Interviewer: The target is the Activator of Hsp90 ATPase homologue 1/2-like C-terminal domain-containing protein from Dyadobacter, and the binder is a nanobody.
Target sequence: MNDYQKHMETDQSAAVVYAALTEHIQHWWSTDLTGAAAQAGDSFTIGFGETRKTFKILEATPCTRVVWTCTKAYIDLNSLQNKGEWVGTRLVWTLDDRGENTTLTFLHEGLSPDLECYTVCEDGWNTFLASLGDYLATGKGAPFLKV
Starting nanobody sequence: QVQLQESGGGLVMTGGSLRLSCAVSGRTFRVFAVAWFRQAPGKEREFVSGMLRFDGSTYSADSVKDRFTISRDKTKNTVYLQMNSLKPEDTAVYYCAARVQFAYSEKEIEEGYDYWGQGTQVTVSS

Predicted complex (target, then binder):
Amino acid sequence: MNDYQKHMETDQSAAVVYAALTEHIQHWWSTDLTGAAAQAGDSFTIGFGETRKTFKILEATPCTRVVWTCTKAYIDLNSLQNKGEWVGTRLVWTLDDRGENTTLTFLHEGLSPDLECYTVCEDGWNTFLASLGDYLATGKGAPFLKV
Amino acid sequence: QVQLQESGGGLVMTGGSLRLSCAVSGRTFRVFAVAWFRQAPGKEREFVSGMLRFDGSTYSADSVKDRFTISRDKTKNTVYLQMNSLKPEDTAVYYCAARVQFAYSEKEIEEGYDYWGQGTQVTVSS
């Protein structure tokens, strides 16, 4: 499998991790966020300047699993012929509470090196998953800041 | 958080070369782009050359693109500006700057720099 994937650990409970993915996305990913991500059927849009991505929540099982699908995307990078490559991809967050820590596995189904946007999107995920890690560890992330 | 220190400035004759260095320290994993700017006496600060982290691509102002080259030493967190064929109008204080805010677009390479060095003087004499 060559789809983008990341494994993370935190001392925080699965409930805290779940809240970060459903209630506190603006604290680690981007402050340019509208909509809701709390339950299946919700939709949210997240922005990075002119870049915008919209997700629908397919599954939100407390402390266990969150799944988003990308329903709209515009990546504002001139080198891309298809600026909407994320549309139809799935973002799968799996939480495993092991008592002393929680393991978080992220899989972006459909985001692979075959896509034109892979290099910038891999860099973006590396950046913002590190931000999520900081948020979980300290209460303070490094999200993209809306002007 | 991120600190930048320029070096390598000085006096050089028209047609000469200099290499400026920018040592980047602190939370360097957050640095998305590094760029050089310059400010000549009585003028506004202007973008000279910048480099994006995600693919190493570089962008330079038209006035210098055939003469100046930005590069990076991946092992030392150091960014360079090689300046060739220097002209008196290149005389300025040169600043290194770092942007930590991720962007999907190269349109922002000239703006949004969060951290700045103290500057190094380059003087090109006739």
């Amino acid at each position: 499998m060559n789809d983008y994937q990341k494994h993370m650990e935190t001392d925080q409970s699965a409930a805290v991790v779940y809240a970060a993915l459903t209630e506190h996305i603006q604290h680690w990913w981007s402050t340019d966020l509208t909509g809701a991500a709390a339950q299946a059927g919700d939709s949210f849009t997240i922005g990075f300047g002119e870049t915008r991505k919209t997700f629908k929540i397919l599954e939100a099982t407390p402390c266990t699993r969150v799944v988003w699908t990308c329903t709209k995307a515009y990546i504002d990078l001139n080198s891309l012929q298809n600026k909407g490559e994320w549309v139809g991809t799935r973002l799968v967050w799996t939480l495993d509470d092991r008592g002393e820590n929680t393991t978080l596995t992220f899989l972006h189904e459909g985001l692979s090196p075959d896509l034109e946007c892979y290099t910038v999107c891999e860099d973006g995920w590396n950046t913002f998953l590190a931000s999520l890690g900081d948020y979980l560890a300290t209460g303070k992330g490094a999200p993209f800041l809306k002007v | 958080q991120v600190q930048l220190q320029e070096s390598g400035g000085g006096l050089v004759m028209t047609g000469g070369s200099l290499r400026l260095s920018c040592a980047v320290s602190g939370r360097t994993f957050r640095v998305f782009a590094v760029a050089w700017f310059r400010q000549a006496p009585g003028k506004e600060r202007e973008f000279v050359s910048g480099m994006l982290r995600f693919d190493g691509s570089t962008y330079s102002a038209d006035s210098v693109k055939d003469r100046f080259t930005i590069s990076r030493d991946k092992t030392k967190n150091t960014v360079y500006l090689q300046m060739n064929s220097l002209k008196p109008e290149d005389t300025a204080v040169y600043y290194c700057a770092a942007r930590v805010q991720f962007a999907y677009s190269e349109k922002e390479i000239e703006e949004g720099y969060d951290y700045w060095g103290q500057g190094t003087q380059v003087t090109v004499s006739s």
All the structures and binding outcomes here are computer estimates taken from predicted interfaces; nothing has been measured. The first variant carries E106I. What does E106 do beforehand?

Designer: Residue numbers simply count along each chain. E106 sits in CDR3 of the nanobody, and its side chain hydrogen-bonds to the target's N78, through both that residue's backbone and its side chain. E106I is predicted to bind far worse than the starting design, which remains the parent sequence. The model finds no reliable placement for I106. A likely reason is that isoleucine has no polar group to replace those hydrogen bonds.

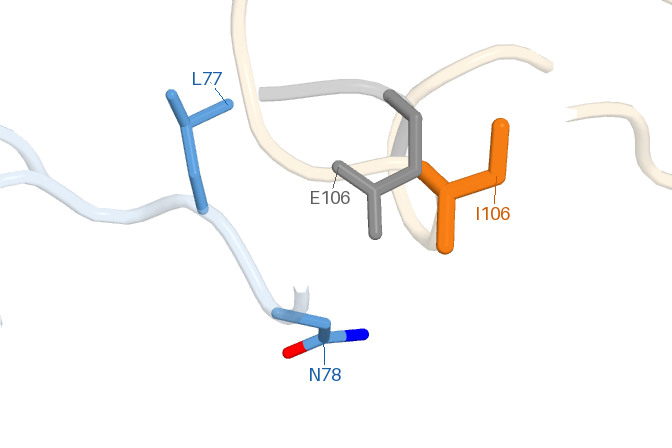
Close-up of E106I, with the old side chain in gray, the new one in orange and target residues L77 and N78 in blue. These views use one predicted model apiece and draw its polar contacts as dashes; the description keeps to bonds found in a majority of the models.

Interviewer: Next come F54W + D55N + Q101M. What do those three residues touch?

Designer: In CDR2, F54 rests against the target's T119, V120 and D123, while D55 only just reaches T119. In CDR3, Q101 lies against F144 and hydrogen-bonds to the backbone of L145. Together the mutations are predicted to destabilize the complex severely, so the parent sequence is unchanged. None of the new side chains is placed with confidence. Methionine cannot replace glutamine's hydrogen bond, and tryptophan is bulkier than phenylalanine, but the variant cannot say which change matters most.

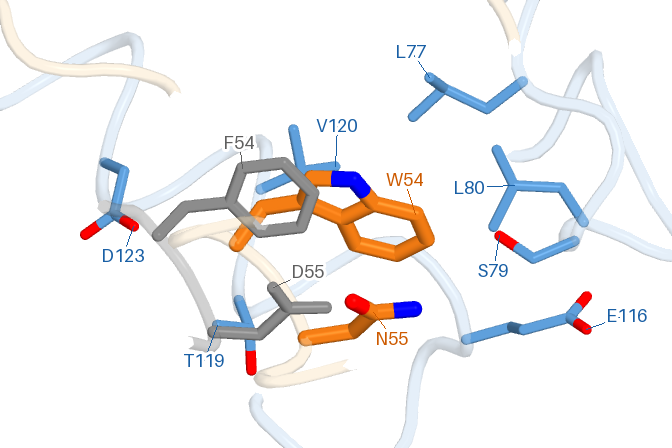
Close-up of F54W and D55N, with target residues L77, S79, L80, E116, T119, V120 and D123.

Interviewer: Now R27N + F102Y + Y104A, again on the starting design.

Designer: R27, in CDR1, has no steady contact with the target. The other two are CDR3 aromatics: F102 sits against V120, D123, G124 and F128, and Y104 covers F48, T51, I75 and V120 while hydrogen-bonding to K53. The variant is expected to hurt binding badly, and the parent sequence stays. Its pose is too uncertain to read new contacts from. Alanine removes both the ring and the hydroxyl of Y104, a plausible cause, though the three mutations are not separated.

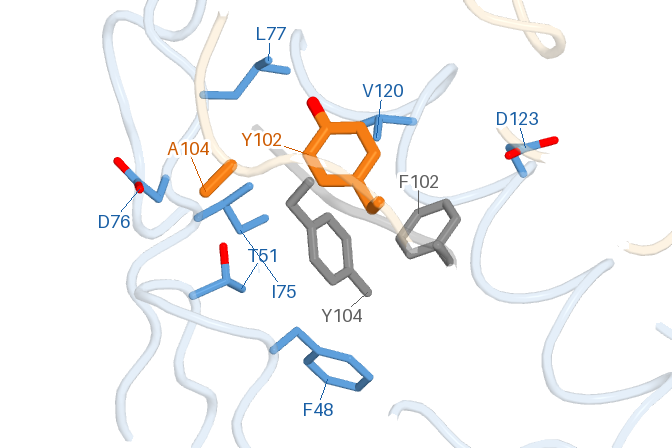
Close-up of Y104A and F102Y laid onto the earlier design's pose, with target residues F48, T51, I75, D76, L77, V120 and D123.

Interviewer: What about A103L + E111R + Y113M?

Designer: All three lie in CDR3. A103 only grazes the target's V120, and neither E111 nor Y113 has a steady contact. This variant is predicted to bind better, and it becomes the new parent sequence. The contacts do not explain why: L103 still only grazes V120, R111 and M113 touch nothing steadily, and a few contacts elsewhere disappear, including Q101 against F144. The gain belongs to the trio, not to any one member.

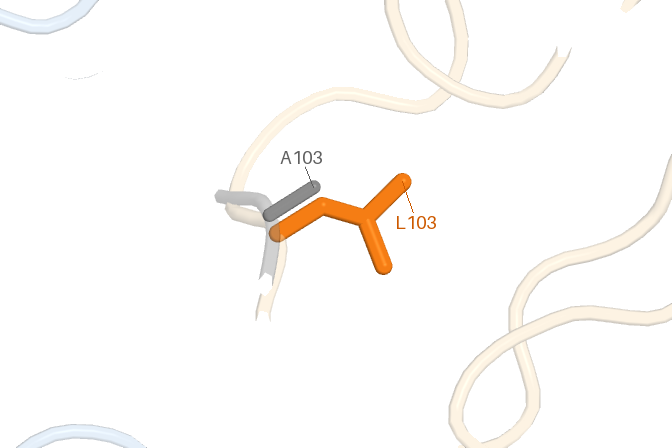
Close-up of A103L, where no target residue is close enough to be drawn.

Interviewer: On that new parent, F102V + Y104R + K107T. What is at stake?

Designer: F102 and Y104 hold the same target residues as before, and K107, also in CDR3, forms a salt bridge with D76. The combination is predicted to impair binding drastically, so it is not carried forward. No trustworthy pose emerges. Arginine would bring a positive charge near the target's K53, and threonine cannot form the salt bridge. Either could contribute, as could the smaller V102.

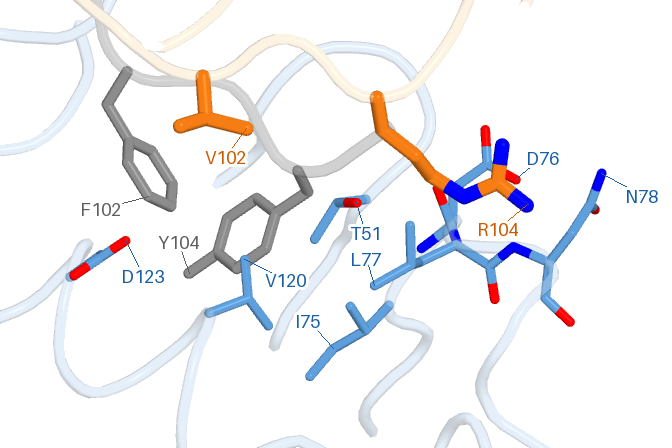
Close-up of Y104R and F102V laid onto the earlier design's pose, with target residues T51, I75, D76, L77, N78, V120 and D123.

Interviewer: Then a single mutation, F29D. Does F29 meet the target?

Designer: Not steadily. It is a CDR1 residue away from the modelled contacts. F29D is predicted to improve binding, and the parent sequence now includes it. D29 makes no steady contact either, so the interface offers no explanation. The benefit does belong to this mutation, since nothing else changes.

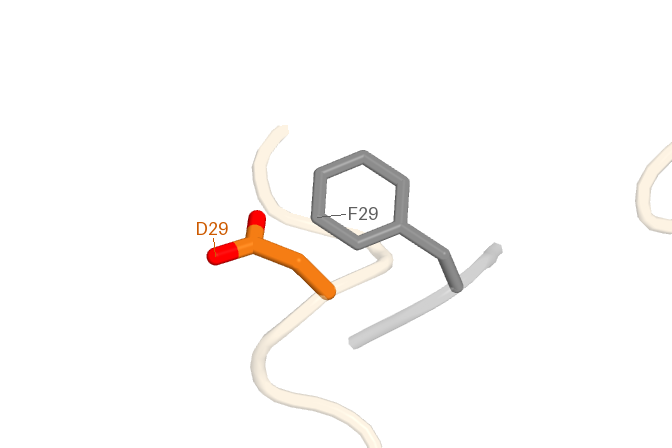
Close-up of F29D, where no target residue is close enough to be drawn.

Interviewer: The next variant is F54Y + E108F.

Designer: In this parent, F54 touches L77, T119, V120 and D123, while E108, in CDR3, comes only marginally near G49 and E50. The pair is predicted to stabilize the complex, and both mutations are kept. Y54 holds T119, V120 and D123 but lets go of L77; F108 has no steady contact. Elsewhere, R53 gains a hydrogen bond to T127, L103 reaches F144 and Y104 reaches L77, while S105 loses its contacts with D76. Those new contacts may outweigh the losses, but the two mutations' shares remain unknown.

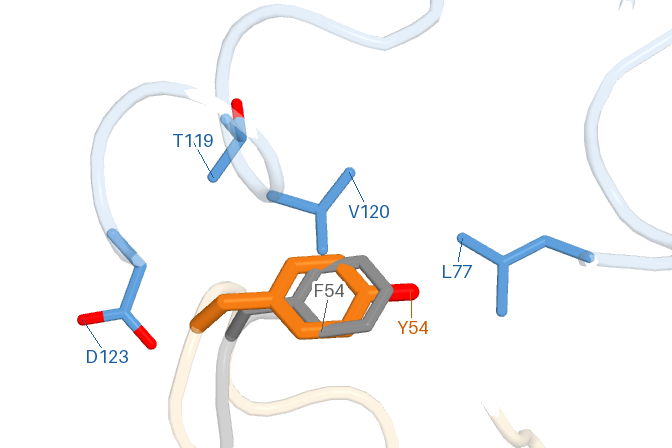
Close-up of F54Y, with target residues L77, T119, V120 and D123.

Interviewer: And R53F + E106D + I109L on the updated parent?

Designer: R53, in CDR2, forms a salt bridge with D123 and a hydrogen bond to T127. E106 touches L77 and N78, and hydrogen-bonds to the backbone of N78 and S79 and to the side chain of S79. I109 has no steady contact. The variant is predicted to bind far worse, leaving the parent sequence as it was. F53 makes no steady contact, and D106 keeps everything except the hydrogen bond to the S79 side chain. Losing arginine's charge opposite D123 is the likelier culprit, but this is not isolated.

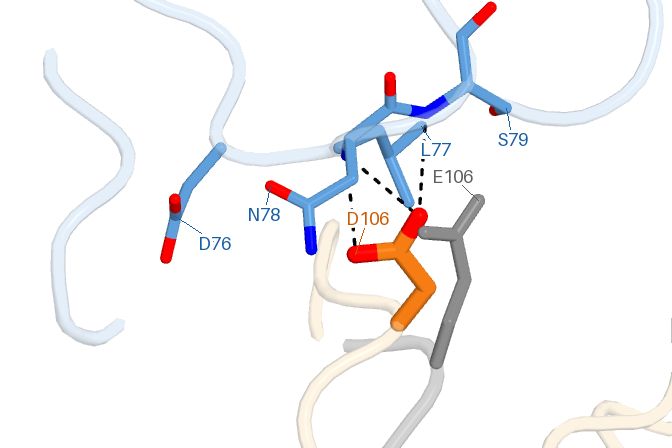
Close-up of E106D, with target residues D76, L77, N78 and S79.

Interviewer: Y104M comes alone. What does it replace?

Designer: A CDR3 tyrosine that reaches F48, T51, I75, L77 and V120 and hydrogen-bonds to K53. The mutation is expected to hurt binding greatly, and the parent sequence keeps Y104. M104 retains only V120. Methionine is greasy but has neither an aromatic ring nor a hydroxyl, which probably explains the shrunken contact.

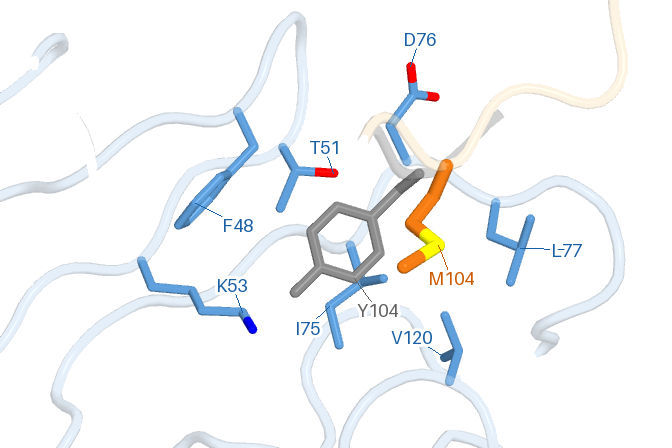
Close-up of Y104M, with target residues F48, T51, K53, I75, D76, L77 and V120.

Interviewer: How about R30K + F102Y?

Designer: R30, in CDR1, hydrogen-bonds to the backbone of A142, and F102 still sits against V120, D123, G124 and F128. Together the changes are predicted to destabilize the complex by a wide margin; the parent sequence stands. K30 has no steady contact. Y102 drops V120 and D123 and picks up F48, while the neighboring Y104 loses F48, T51 and its hydrogen bond to K53. One reading is that the added hydroxyl suits this largely greasy spot poorly, though R30K may share the blame.

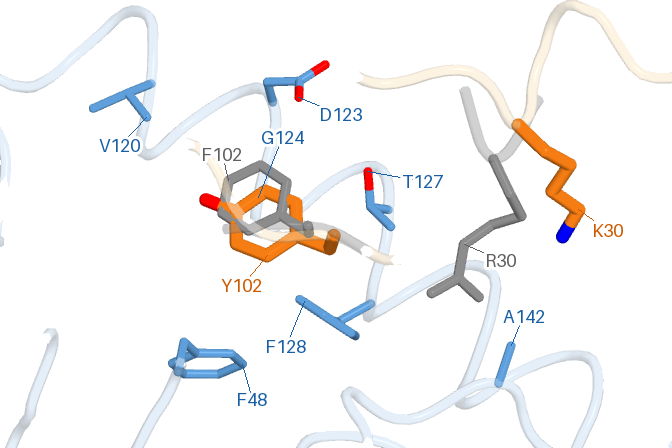
Close-up of F102Y and R30K, with target residues F48, V120, D123, G124, T127, F128 and A142.

Interviewer: Next, F32W + Y104F.

Designer: F32, in CDR1, rests on T127, and Y104 has the contacts already described. This variant is predicted to impair binding strongly and is not adopted. W32 keeps T127 and adds D123, and R30 gains a salt bridge with D134. F104 keeps F48, T51, I75 and V120 but loses L77 and the hydrogen bond to K53. Without its hydroxyl, phenylalanine cannot make that bond, a probable part of the cost, although F32W is not ruled out.

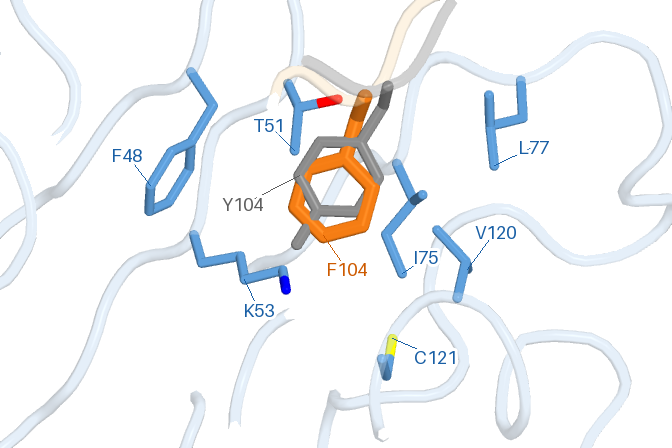
Close-up of Y104F, with target residues F48, T51, K53, I75, L77, V120 and C121.

Interviewer: F102D, by itself?

Designer: It swaps the CDR3 ring against V120, D123, G124 and F128 for a small acid. The predicted binding is far worse, and F102 remains in the parent sequence. D102 has no dependable placement. A negative charge near the target's D123, with the greasy ring gone, is a reasonable explanation.

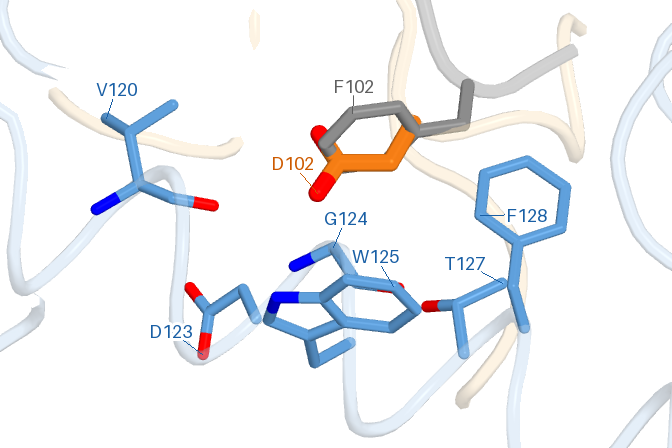
Close-up of F102D, with target residues V120, D123, G124, W125, T127 and F128.

Interviewer: L103T is another single mutation. What does L103 touch by now?

Designer: It lies against F144 on the target. L103T is predicted to bind worse, a clear drop but not a drastic one, so L103 stays. T103 only brushes F144. Threonine is smaller and more polar, so it probably offers that aromatic ring less greasy surface.

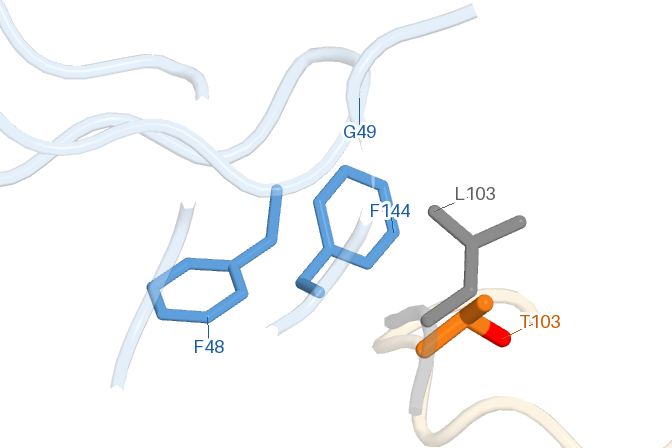
Close-up of L103T, with target residues F48, G49 and F144.

Interviewer: And F32L?

Designer: F32 touches only T127. Even so, the change is predicted to destabilize the complex greatly, and the parent sequence is kept. L32 loses T127 and just grazes D123. Around it, F102 loses V120 and Y104 shifts from F48 and T51 toward D123. Leucine is greasy but not aromatic, so the ring itself seems to matter here.

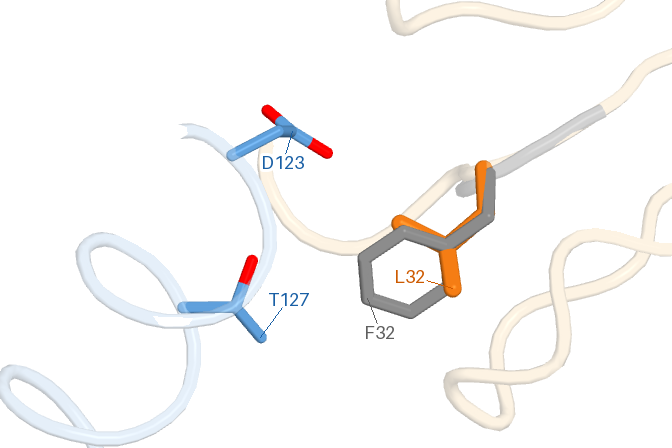
Close-up of F32L, with target residues D123 and T127.

Interviewer: Then F32I + R53H.

Designer: F32 contacts T127; R53 pairs with D123 and hydrogen-bonds to T127. The double mutation is expected to hurt binding severely, and neither change is retained. The model is unsure where I32 and H53 go. Isoleucine lacks the ring, and histidine carries a positive charge less reliably than arginine, so both are suspects.

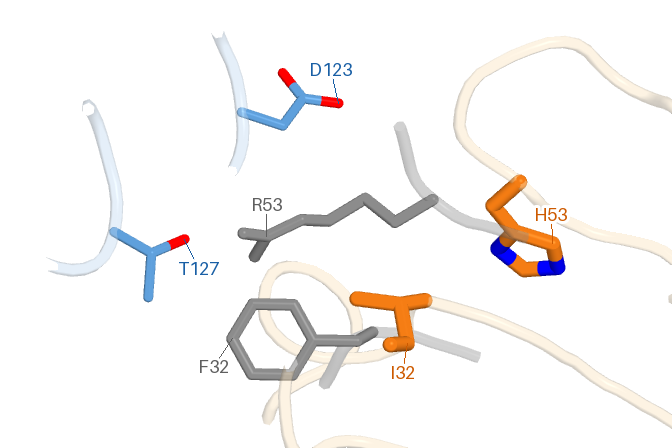
Close-up of R53H and F32I, with target residues D123 and T127.

Interviewer: F32S + Y54I?

Designer: Here F32 sits on T127, and Y54 in CDR2 covers T119, V120 and D123. The variant is predicted to bind far worse than the parent sequence, which holds. Neither new side chain has a confident position. Both mutations remove an aromatic ring, which may be the common fault, but their effects cannot be split.

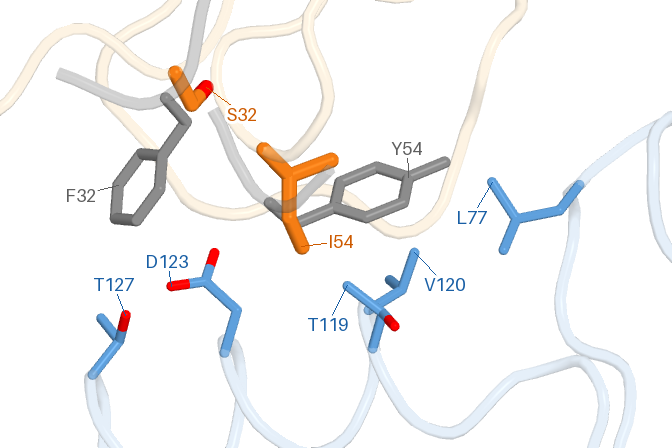
Close-up of Y54I and F32S, with target residues L77, T119, V120, D123 and T127.

Interviewer: Now three CDR3 mutations, Q101Y + F102M + Y104I.

Designer: Q101 touches F144 and L145 and hydrogen-bonds to the backbone of L145; F102 and Y104 keep their usual contacts. The set is predicted to impair binding very heavily, and the parent sequence is unchanged. The resulting pose is not dependable. Two neighboring rings give way to non-aromatic side chains, a likely weakness, with Q101Y an unresolved third factor.

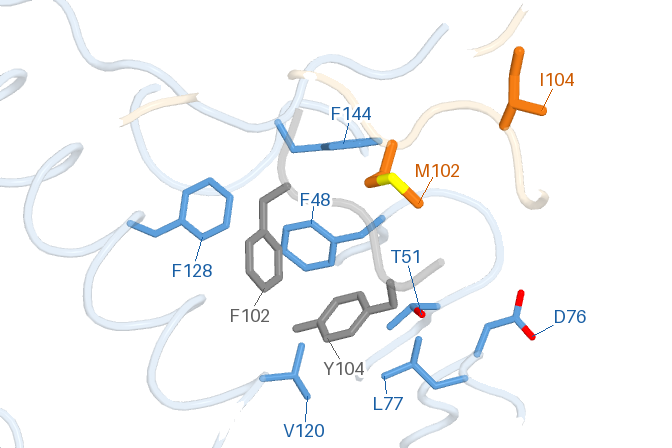
Close-up of F102M and Y104I laid onto the earlier design's pose, with target residues F48, T51, D76, L77, V120, F128 and F144.

Interviewer: And R53K + F102Y?

Designer: R53 has its salt bridge with D123 and hydrogen bond to T127, and F102 faces V120, D123, G124 and F128. The pair is predicted to destabilize the complex markedly, far below the parent sequence, so it is dropped. No confident arrangement appears for K53 or Y102. Lysine keeps the positive charge, so charge alone does not rescue this combination; which mutation does the damage is unclear.

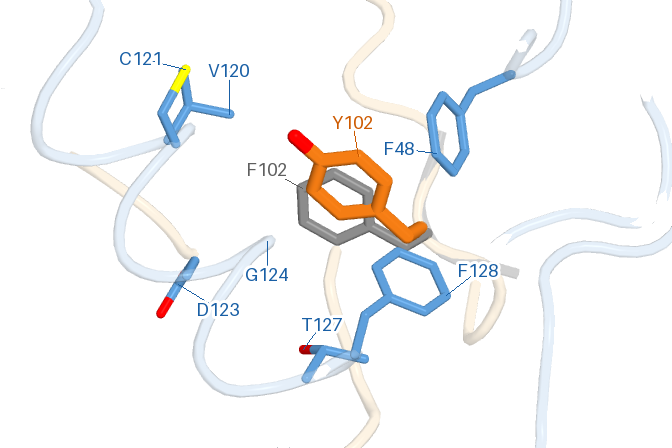
Close-up of F102Y, with target residues F48, V120, C121, D123, G124, T127 and F128.

Interviewer: Which design finishes as the best?

Designer: The one formed when F54Y + E108F joined the earlier gains. It carries F29D, F54Y, A103L, E108F, E111R and Y113M, and is predicted to bind far better than the starting design.
Best nanobody sequence: QVQLQESGGGLVMTGGSLRLSCAVSGRTDRVFAVAWFRQAPGKEREFVSGMLRYDGSTYSADSVKDRFTISRDKTKNTVYLQMNSLKPEDTAVYYCAARVQFLYSEKFIERGMDYWGQGTQVTVSS

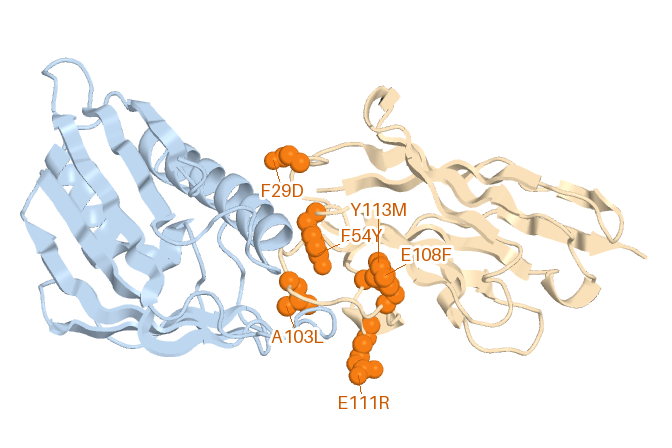
The whole final complex, with the target in pale blue, the nanobody in pale orange and the side chains that differ from the start as orange spheres.

Interviewer: So what does this target want from a binder?

Designer: The predictions favor an aromatic core in CDR3. Position 104 wants tyrosine: its ring spans F48, T51, I75, L77 and V120 on the target, and its hydroxyl can serve K53. Methionine alone fails there, and alanine, arginine, phenylalanine and isoleucine fail in combinations. Position 102 wants phenylalanine against V120, G124 and F128. Aspartate alone is poor, while tyrosine, valine and methionine appear only in losing combinations.

Around that core, position 32 favors an aromatic ring near T127. Leucine alone is costly, and tryptophan is untested by itself. Position 106 needs an acid to hydrogen-bond with N78 and S79; isoleucine is clearly poor, and aspartate's own effect is unknown. Position 103 prefers greasy leucine over threonine beside F144.

Other preferences are more tentative. Arginine at 53 suits D123 and T127, tyrosine at 54 suits T119 and V120, glutamine at 101 suits L145, and arginine at 30 suits the backbone of A142, but their replacements were never tested alone. Aspartate at 29 helps in the predictions without touching the target, so contacts do not tell the whole story. Above all, avoid stripping rings from the core, or placing an acid at 102 beside D123.